Client: The target is a cytidine deaminase from Actinomycetota, an enzyme that converts cytidine to uridine, and the binder is a nanobody.

Target sequence: MNEIDWNALRDNAHGAMRHAYAPYSNFPVGAAALVDDNRIVTGCNVENVSYGLGLCAECGLVSNLHSTGGGRLVAFSCCDSRREILMPCGRCRQLLYEFGGADLLVDTATGPRRLAELLPDAFGPDNLDEGRVNNHA

Starting nanobody: QVQLQESGGGLVQAGGSLRLSCAASGSIGKNYIMTWYRQAPGKQREWVATMTSEGYLAYASSVEGRFTLSRDNAKNTVYLQMNSLKPEDTAVYYCNLGEGLRSYWGQGTQVTVSS

Here is the predicted structure of the unmutated complex.
Amino acid sequence: MNEIDWNALRDNAHGAMRHAYAPYSNFPVGAAALVDDNRIVTGCNVENVSYGLGLCAECGLVSNLHSTGGGRLVAFSCCDSRREILMPCGRCRQLLYEFGGADLLVDTATGPRRLAELLPDAFGPDNLDEGRVNNHA
Amino acid sequence: QVQLQESGGGLVQAGGSLRLSCAASGSIGKNYIMTWYRQAPGKQREWVATMTSEGYLAYASSVEGRFTLSRDNAKNTVYLQMNSLKPEDTAVYYCNLGEGLRSYWGQGTQVTVSS
């Protein structure tokens, strides 16, 4: 079965959001992604009083991806406590690009969009090809 | 350097069927995403359905169960089989191909569903 169950992703993202640690912003966030082996991996934001040490939901999600076996992200959804679909921030888009690539489908209010549409010219593994170094290694 | 051509639109009575085609010419990489959108007069463009090169599928809730994606890799063509058509499905249907950082659009094909 190859049909993406966006409702299942949204439900898992909301479930993860309920475990967030967001006492400073009062803005809990949850994320879920489908892996190419059909696992669903999740994450939630974990704040710190030192804001530079905070972890976004996507950070926890990619850690969960690898701690449970690795793989490539196929589809991604992220929400707040009201189940509103959230767009990943620029840093988190780059983080997701490493593990899902340009064609990662990102849930939006108007349907899924490719990550490449949200982060054009992203630096990624393809930029490390020996014959195509365009920037700082 | 990819060009997309939609075809298969037309006039059909409510309850009828049409099959839209999106044929790609030019060089296509191994990884891509084909997406159907539609736009009715005076409305914003609406996502309809998506197929990845790996065979993952997604459908808008308004068309799920009525519309089916398929493809013929030998012809570089993706099909949208539209069954149980409703007047609300009346729109210009566009296909989009996303390949890495590139995005290509067809010129659209009109679908009109009469009551």

Where is the site?

Consultant: It spans the target's N-terminal segment, a strand surface including Leu34, Val74 and Leu105, and the stretch from Asp103 to Glu117. Numbering is sequential along each chain, with no antibody scheme. Every structure and every change in binding here is a computed prediction, unconfirmed by measurement.

Client: What happens with tryptophan in place of Gly100, in the binder's CDR3?

Consultant: The modelled interaction gets much weaker. Glycine's backbone hydrogen-bonds to target Arg114, whereas this candidate has no reliable binding pose. The loop may need glycine's small size or flexibility.

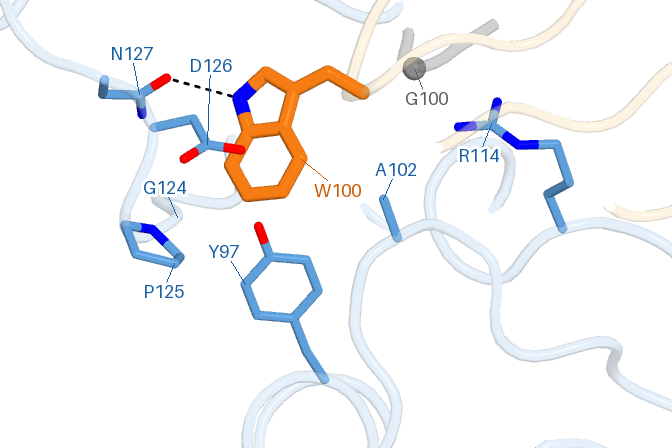
Tryptophan (orange) replaces Gly100 (gray), with target residues including Tyr97, Ala102 and Arg114 in blue. Each close-up shows one of several predicted models, with close polar atoms joined by dashes; the description keeps to bonds found in a majority of the models.

Client: And tryptophan in place of Tyr56 with glutamate in place of Tyr59, both in CDR2?

Consultant: The modelled interaction is about unchanged. Tryptophan keeps tyrosine's contacts with target Asn2, Ile4, Leu34 and Val74 and adds Asp36. Glutamate trades packing against target Glu3 for a like charge beside it. Both could be tolerated, or their effects could cancel.

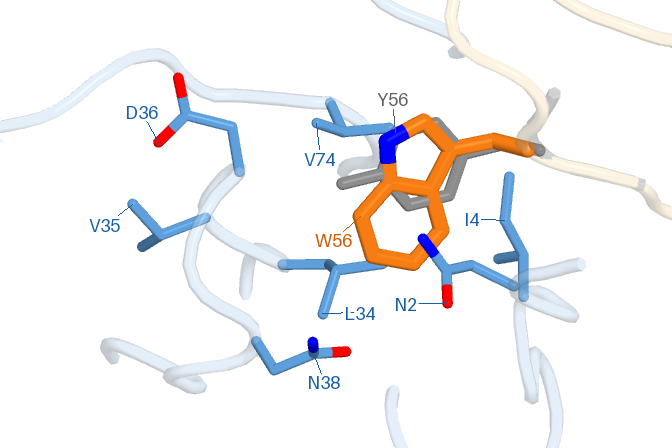
Tryptophan replaces Tyr56, shown with target Ile4, Leu34, Asp36 and Val74.

Client: What about tyrosine in place of Gly98, in CDR3?

Consultant: That makes the modelled interaction far weaker. Glycine only grazes target Asp103 and Arg114, and with tyrosine the binder cannot be placed with confidence. There is probably too little room for a ring.

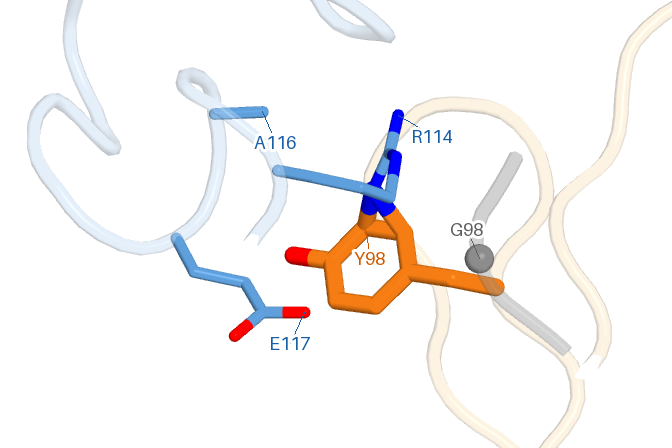
Tyrosine replaces Gly98, shown with target Arg114, Ala116 and Glu117.

Client: Phenylalanine in place of Tyr56?

Consultant: The modelled interaction holds steady. The ring keeps the same target partners and also reaches Asp36, so tyrosine's hydroxyl seems dispensable on this largely hydrophobic patch. The starting design remains the parent sequence.

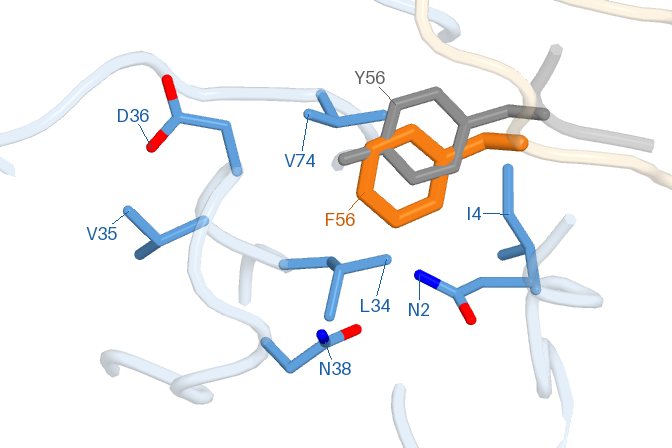
Phenylalanine replaces Tyr56, shown with target Asn2, Ile4, Leu34 and Val74.

Client: How about serine in place of Asn31, in CDR1, with glutamine in place of Glu99, in CDR3?

Consultant: The modelled interaction gets stronger, and this becomes the parent sequence. Asparagine only brushes target Asp103, while serine hydrogen-bonds to it, a natural pairing of hydroxyl and carboxylate. Position 99 loses its charge but stays in light contact with target Arg114. The new bond is a plausible cause, though this candidate cannot separate the substitutions.

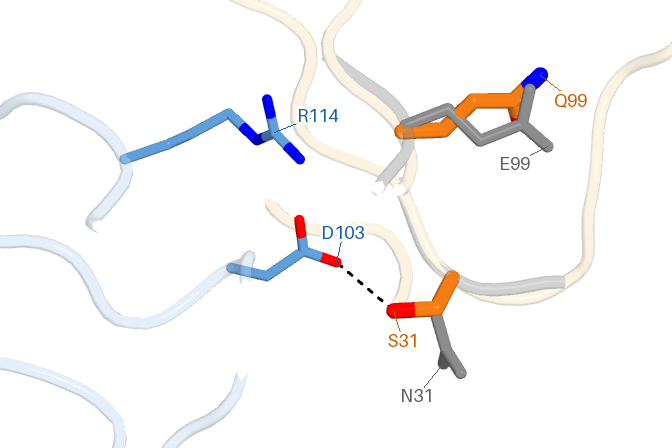
Serine replaces Asn31 and glutamine replaces Glu99, with the old binder overlaid on the new pose beside target Asp103 and Arg114.

Client: What does threonine in place of Tyr56 do?

Consultant: It leaves the modelled interaction much weaker, with no dependable pose. A short, polar side chain presumably cannot cover target Ile4, Leu34 and Val74 as an aromatic ring does.

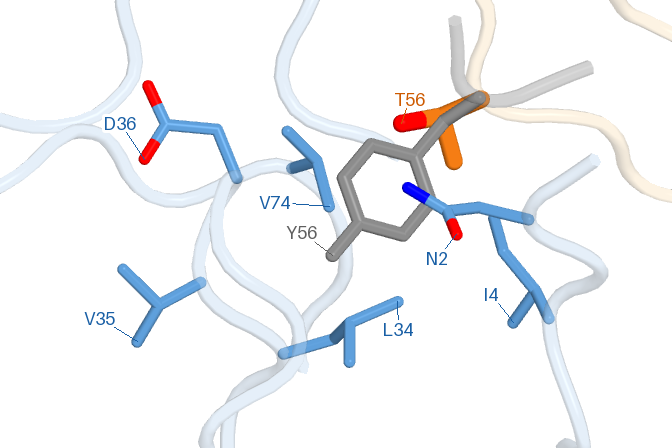
Threonine replaces Tyr56, shown with target Ile4, Leu34 and Val74.

Client: And asparagine in place of Ser31, with tyrosine in place of Gln99?

Consultant: The modelled interaction weakens sharply. The hydrogen bond to target Asp103 fades to a glancing contact, and tyrosine, like glutamine, only skims target Arg114. The lost bond may contribute, but the contacts do not settle why the drop is so large.

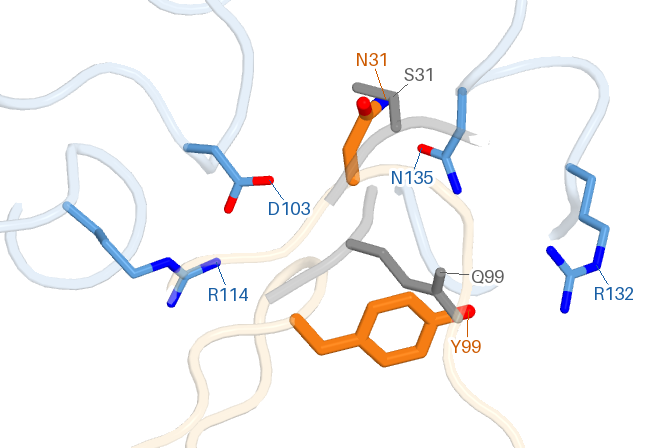
Asparagine replaces Ser31 and tyrosine replaces Gln99, shown with target Asp103, Arg114, Arg132 and Asn135.

Client: Isoleucine in place of the binder's Ser103, in CDR3?

Consultant: Here the modelled interaction gets weaker. Serine has no consistent target contact, and isoleucine just reaches target Arg114 and Glu117. Those charged neighbours probably offer a hydrophobic side chain little burial.

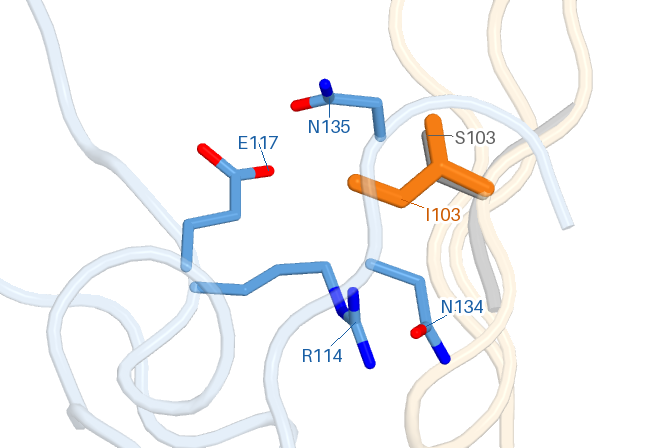
Isoleucine replaces binder Ser103, with the old binder overlaid on the new pose beside target Arg114 and Glu117.

Client: What about phenylalanine in place of Tyr56 together with tyrosine in place of Leu101, in CDR3?

Consultant: There is no real change in the modelled interaction. Phenylalanine preserves the contacts at 56. Leucine lightly touches target Ala116, while tyrosine rests against it and target Tyr97, also hydrogen-bonding to the latter. The extra contacts bring no evident gain, and neither substitution is kept.

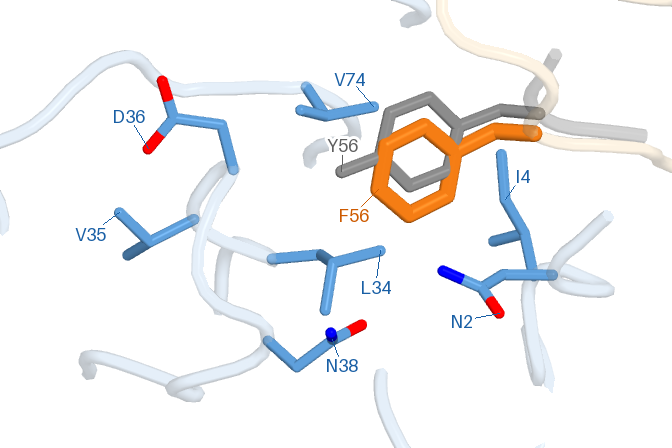
Phenylalanine replaces Tyr56, shown with target Asn2, Ile4, Leu34 and Val74.

Client: Tryptophan in place of the binder's Arg102, also in CDR3?

Consultant: A weaker modelled interaction results. Either residue makes only marginal contact with target Arg114, so the contacts do not explain the loss.

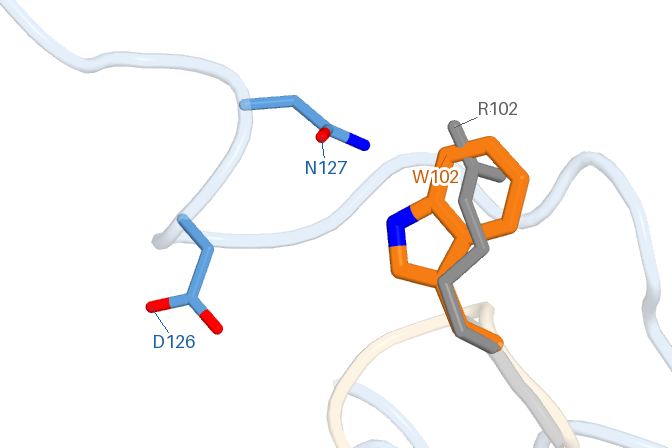
Tryptophan replaces Arg102, shown with target Asp126 and Asn127.

Client: What happens with leucine in place of both Ile33, in CDR1, and Tyr56?

Consultant: The modelled interaction becomes far weaker, and no convincing pose emerges. In the parent sequence, Ile33 lies against target Asp103, Leu105 and Arg114, while Tyr56 covers the patch around target Leu34. Leucine branches differently from isoleucine and lacks tyrosine's flat ring, so either substitution, or both, could spoil the fit.

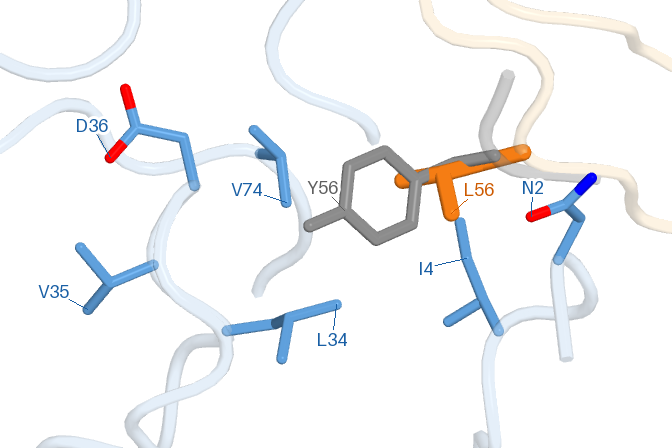
Leucine replaces Tyr56, shown with target Ile4, Leu34 and Val74.

Client: And glycine in place of Ser31?

Consultant: The modelled interaction gets weaker. The hydrogen bond to target Asp103 gives way to a faint contact, and a new backbone hydrogen bond from binder Arg102 to target Arg114 does not compensate. As a lone substitution, this supports the idea that serine's hydroxyl matters.

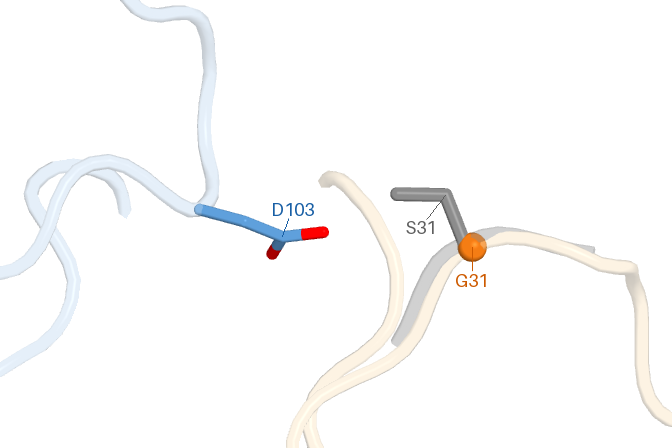
Glycine replaces Ser31, shown with target Asp103.

Client: How about tryptophan in place of Tyr56 with glutamate in place of Gly98?

Consultant: This pair weakens the modelled interaction. Tryptophan again adds target Asp36 to the ring's contacts, and binder Leu57 now leans on target Glu3. Where glycine makes little contact, glutamate presses against target Arg114 and forms a salt bridge, but it also approaches the like charge of target Glu117. Repulsion or crowding at 98 seems the likelier cause, since tryptophan appears in an earlier neutral pair, but neither substitution is tested alone.

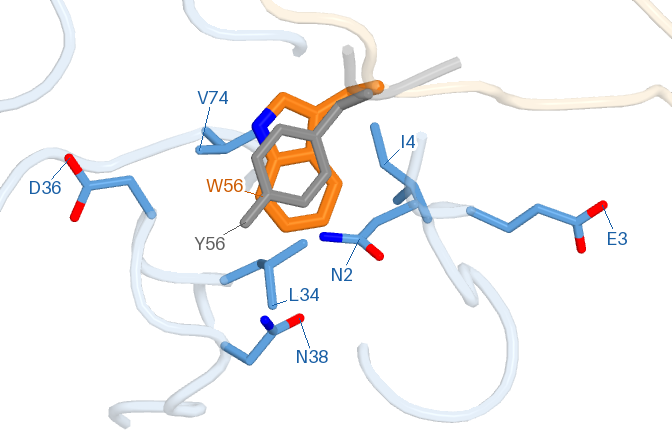
Tryptophan replaces Tyr56, shown with target Glu3, Ile4, Leu34, Asp36 and Val74.

Client: What about valine in place of Ile33?

Consultant: The modelled interaction gets stronger, making this the parent sequence. Valine keeps the contacts with target Asp103, Leu105 and Arg114, and binder Thr52 now meets Leu105 too. Being one carbon smaller with the same beta branching, valine may let the surfaces settle closer.

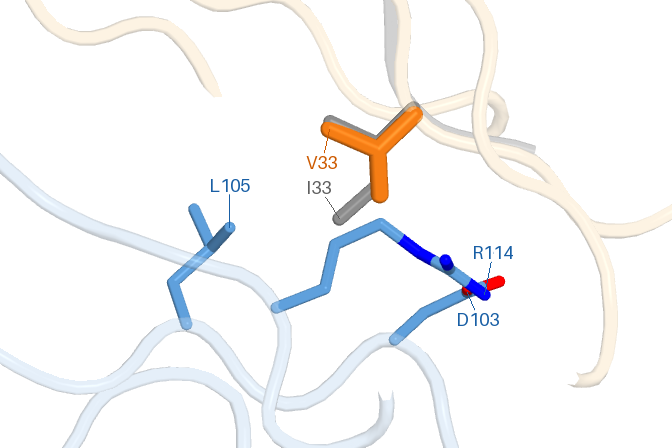
Valine replaces Ile33, shown with target Asp103, Leu105 and Arg114.

Client: And phenylalanine in place of Leu101?

Consultant: The modelled interaction stays much the same. Leucine skims target Ala116, Leu119 and Gly124, whereas phenylalanine sits against target Tyr97, Ala116, Leu119 and Ala122. As with tyrosine here, added contact yields no clear benefit, so leucine stays.

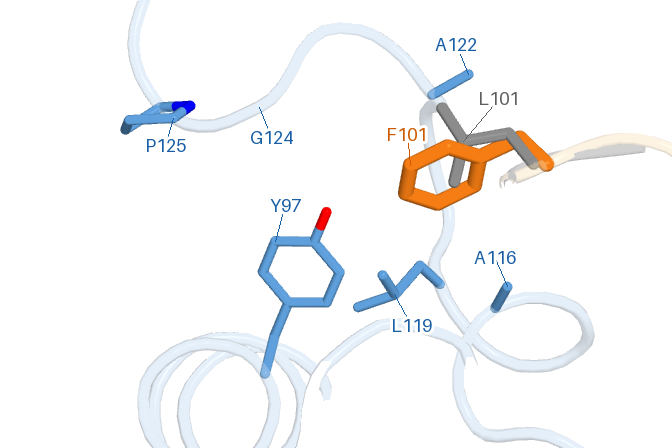
Phenylalanine replaces Leu101, shown with target Tyr97, Ala116, Leu119 and Ala122.

Client: Which design comes out best overall?

Consultant: The one carrying Ser31, Val33 and Gln99. Its modelled interaction is much stronger than the starting design's, and its interface is predicted with confidence.

Final nanobody: QVQLQESGGGLVQAGGSLRLSCAASGSIGKSYVMTWYRQAPGKQREWVATMTSEGYLAYASSVEGRFTLSRDNAKNTVYLQMNSLKPEDTAVYYCNLGQGLRSYWGQGTQVTVSS

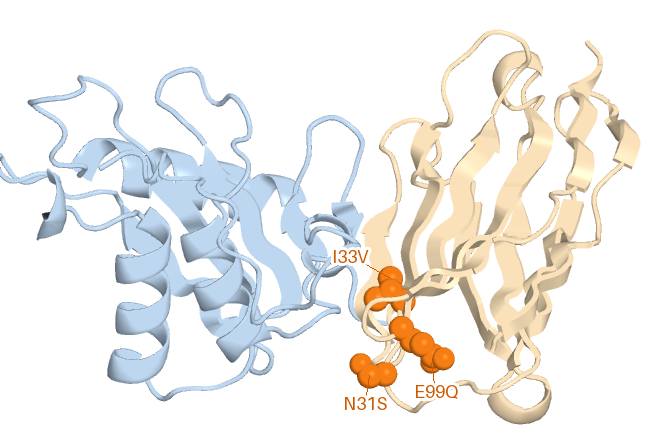
The final complex shows the target in pale blue, the binder in pale orange and the side chains that differ from the start as orange spheres.

Client: So what does this target want from a binder?

Consultant: The predictions favor an aromatic ring at binder position 56, over target Ile4, Leu34 and Val74, with tyrosine and phenylalanine about equal. They favor serine at 31 to hydrogen-bond with target Asp103, and a compact valine at 33, which joins binder Thr50 and Thr52 around target Leu105. Glycine is preferred at 98 and at 100, whose backbone bonds to target Arg114.

The modelled interface also includes backbone hydrogen bonds from binder Leu57 to target Asn2 and Ile4, and binder Trp47 against target Gly111 and Pro112, though neither binder position is varied.

The predictions argue against shrinking 56 to threonine, putting bulky rings at 98 or 100, and introducing tryptophan at binder position 102 or isoleucine at 103. Larger rings at 101 are tolerated without gain, so on this target extra contacts alone do not promise stronger predicted binding.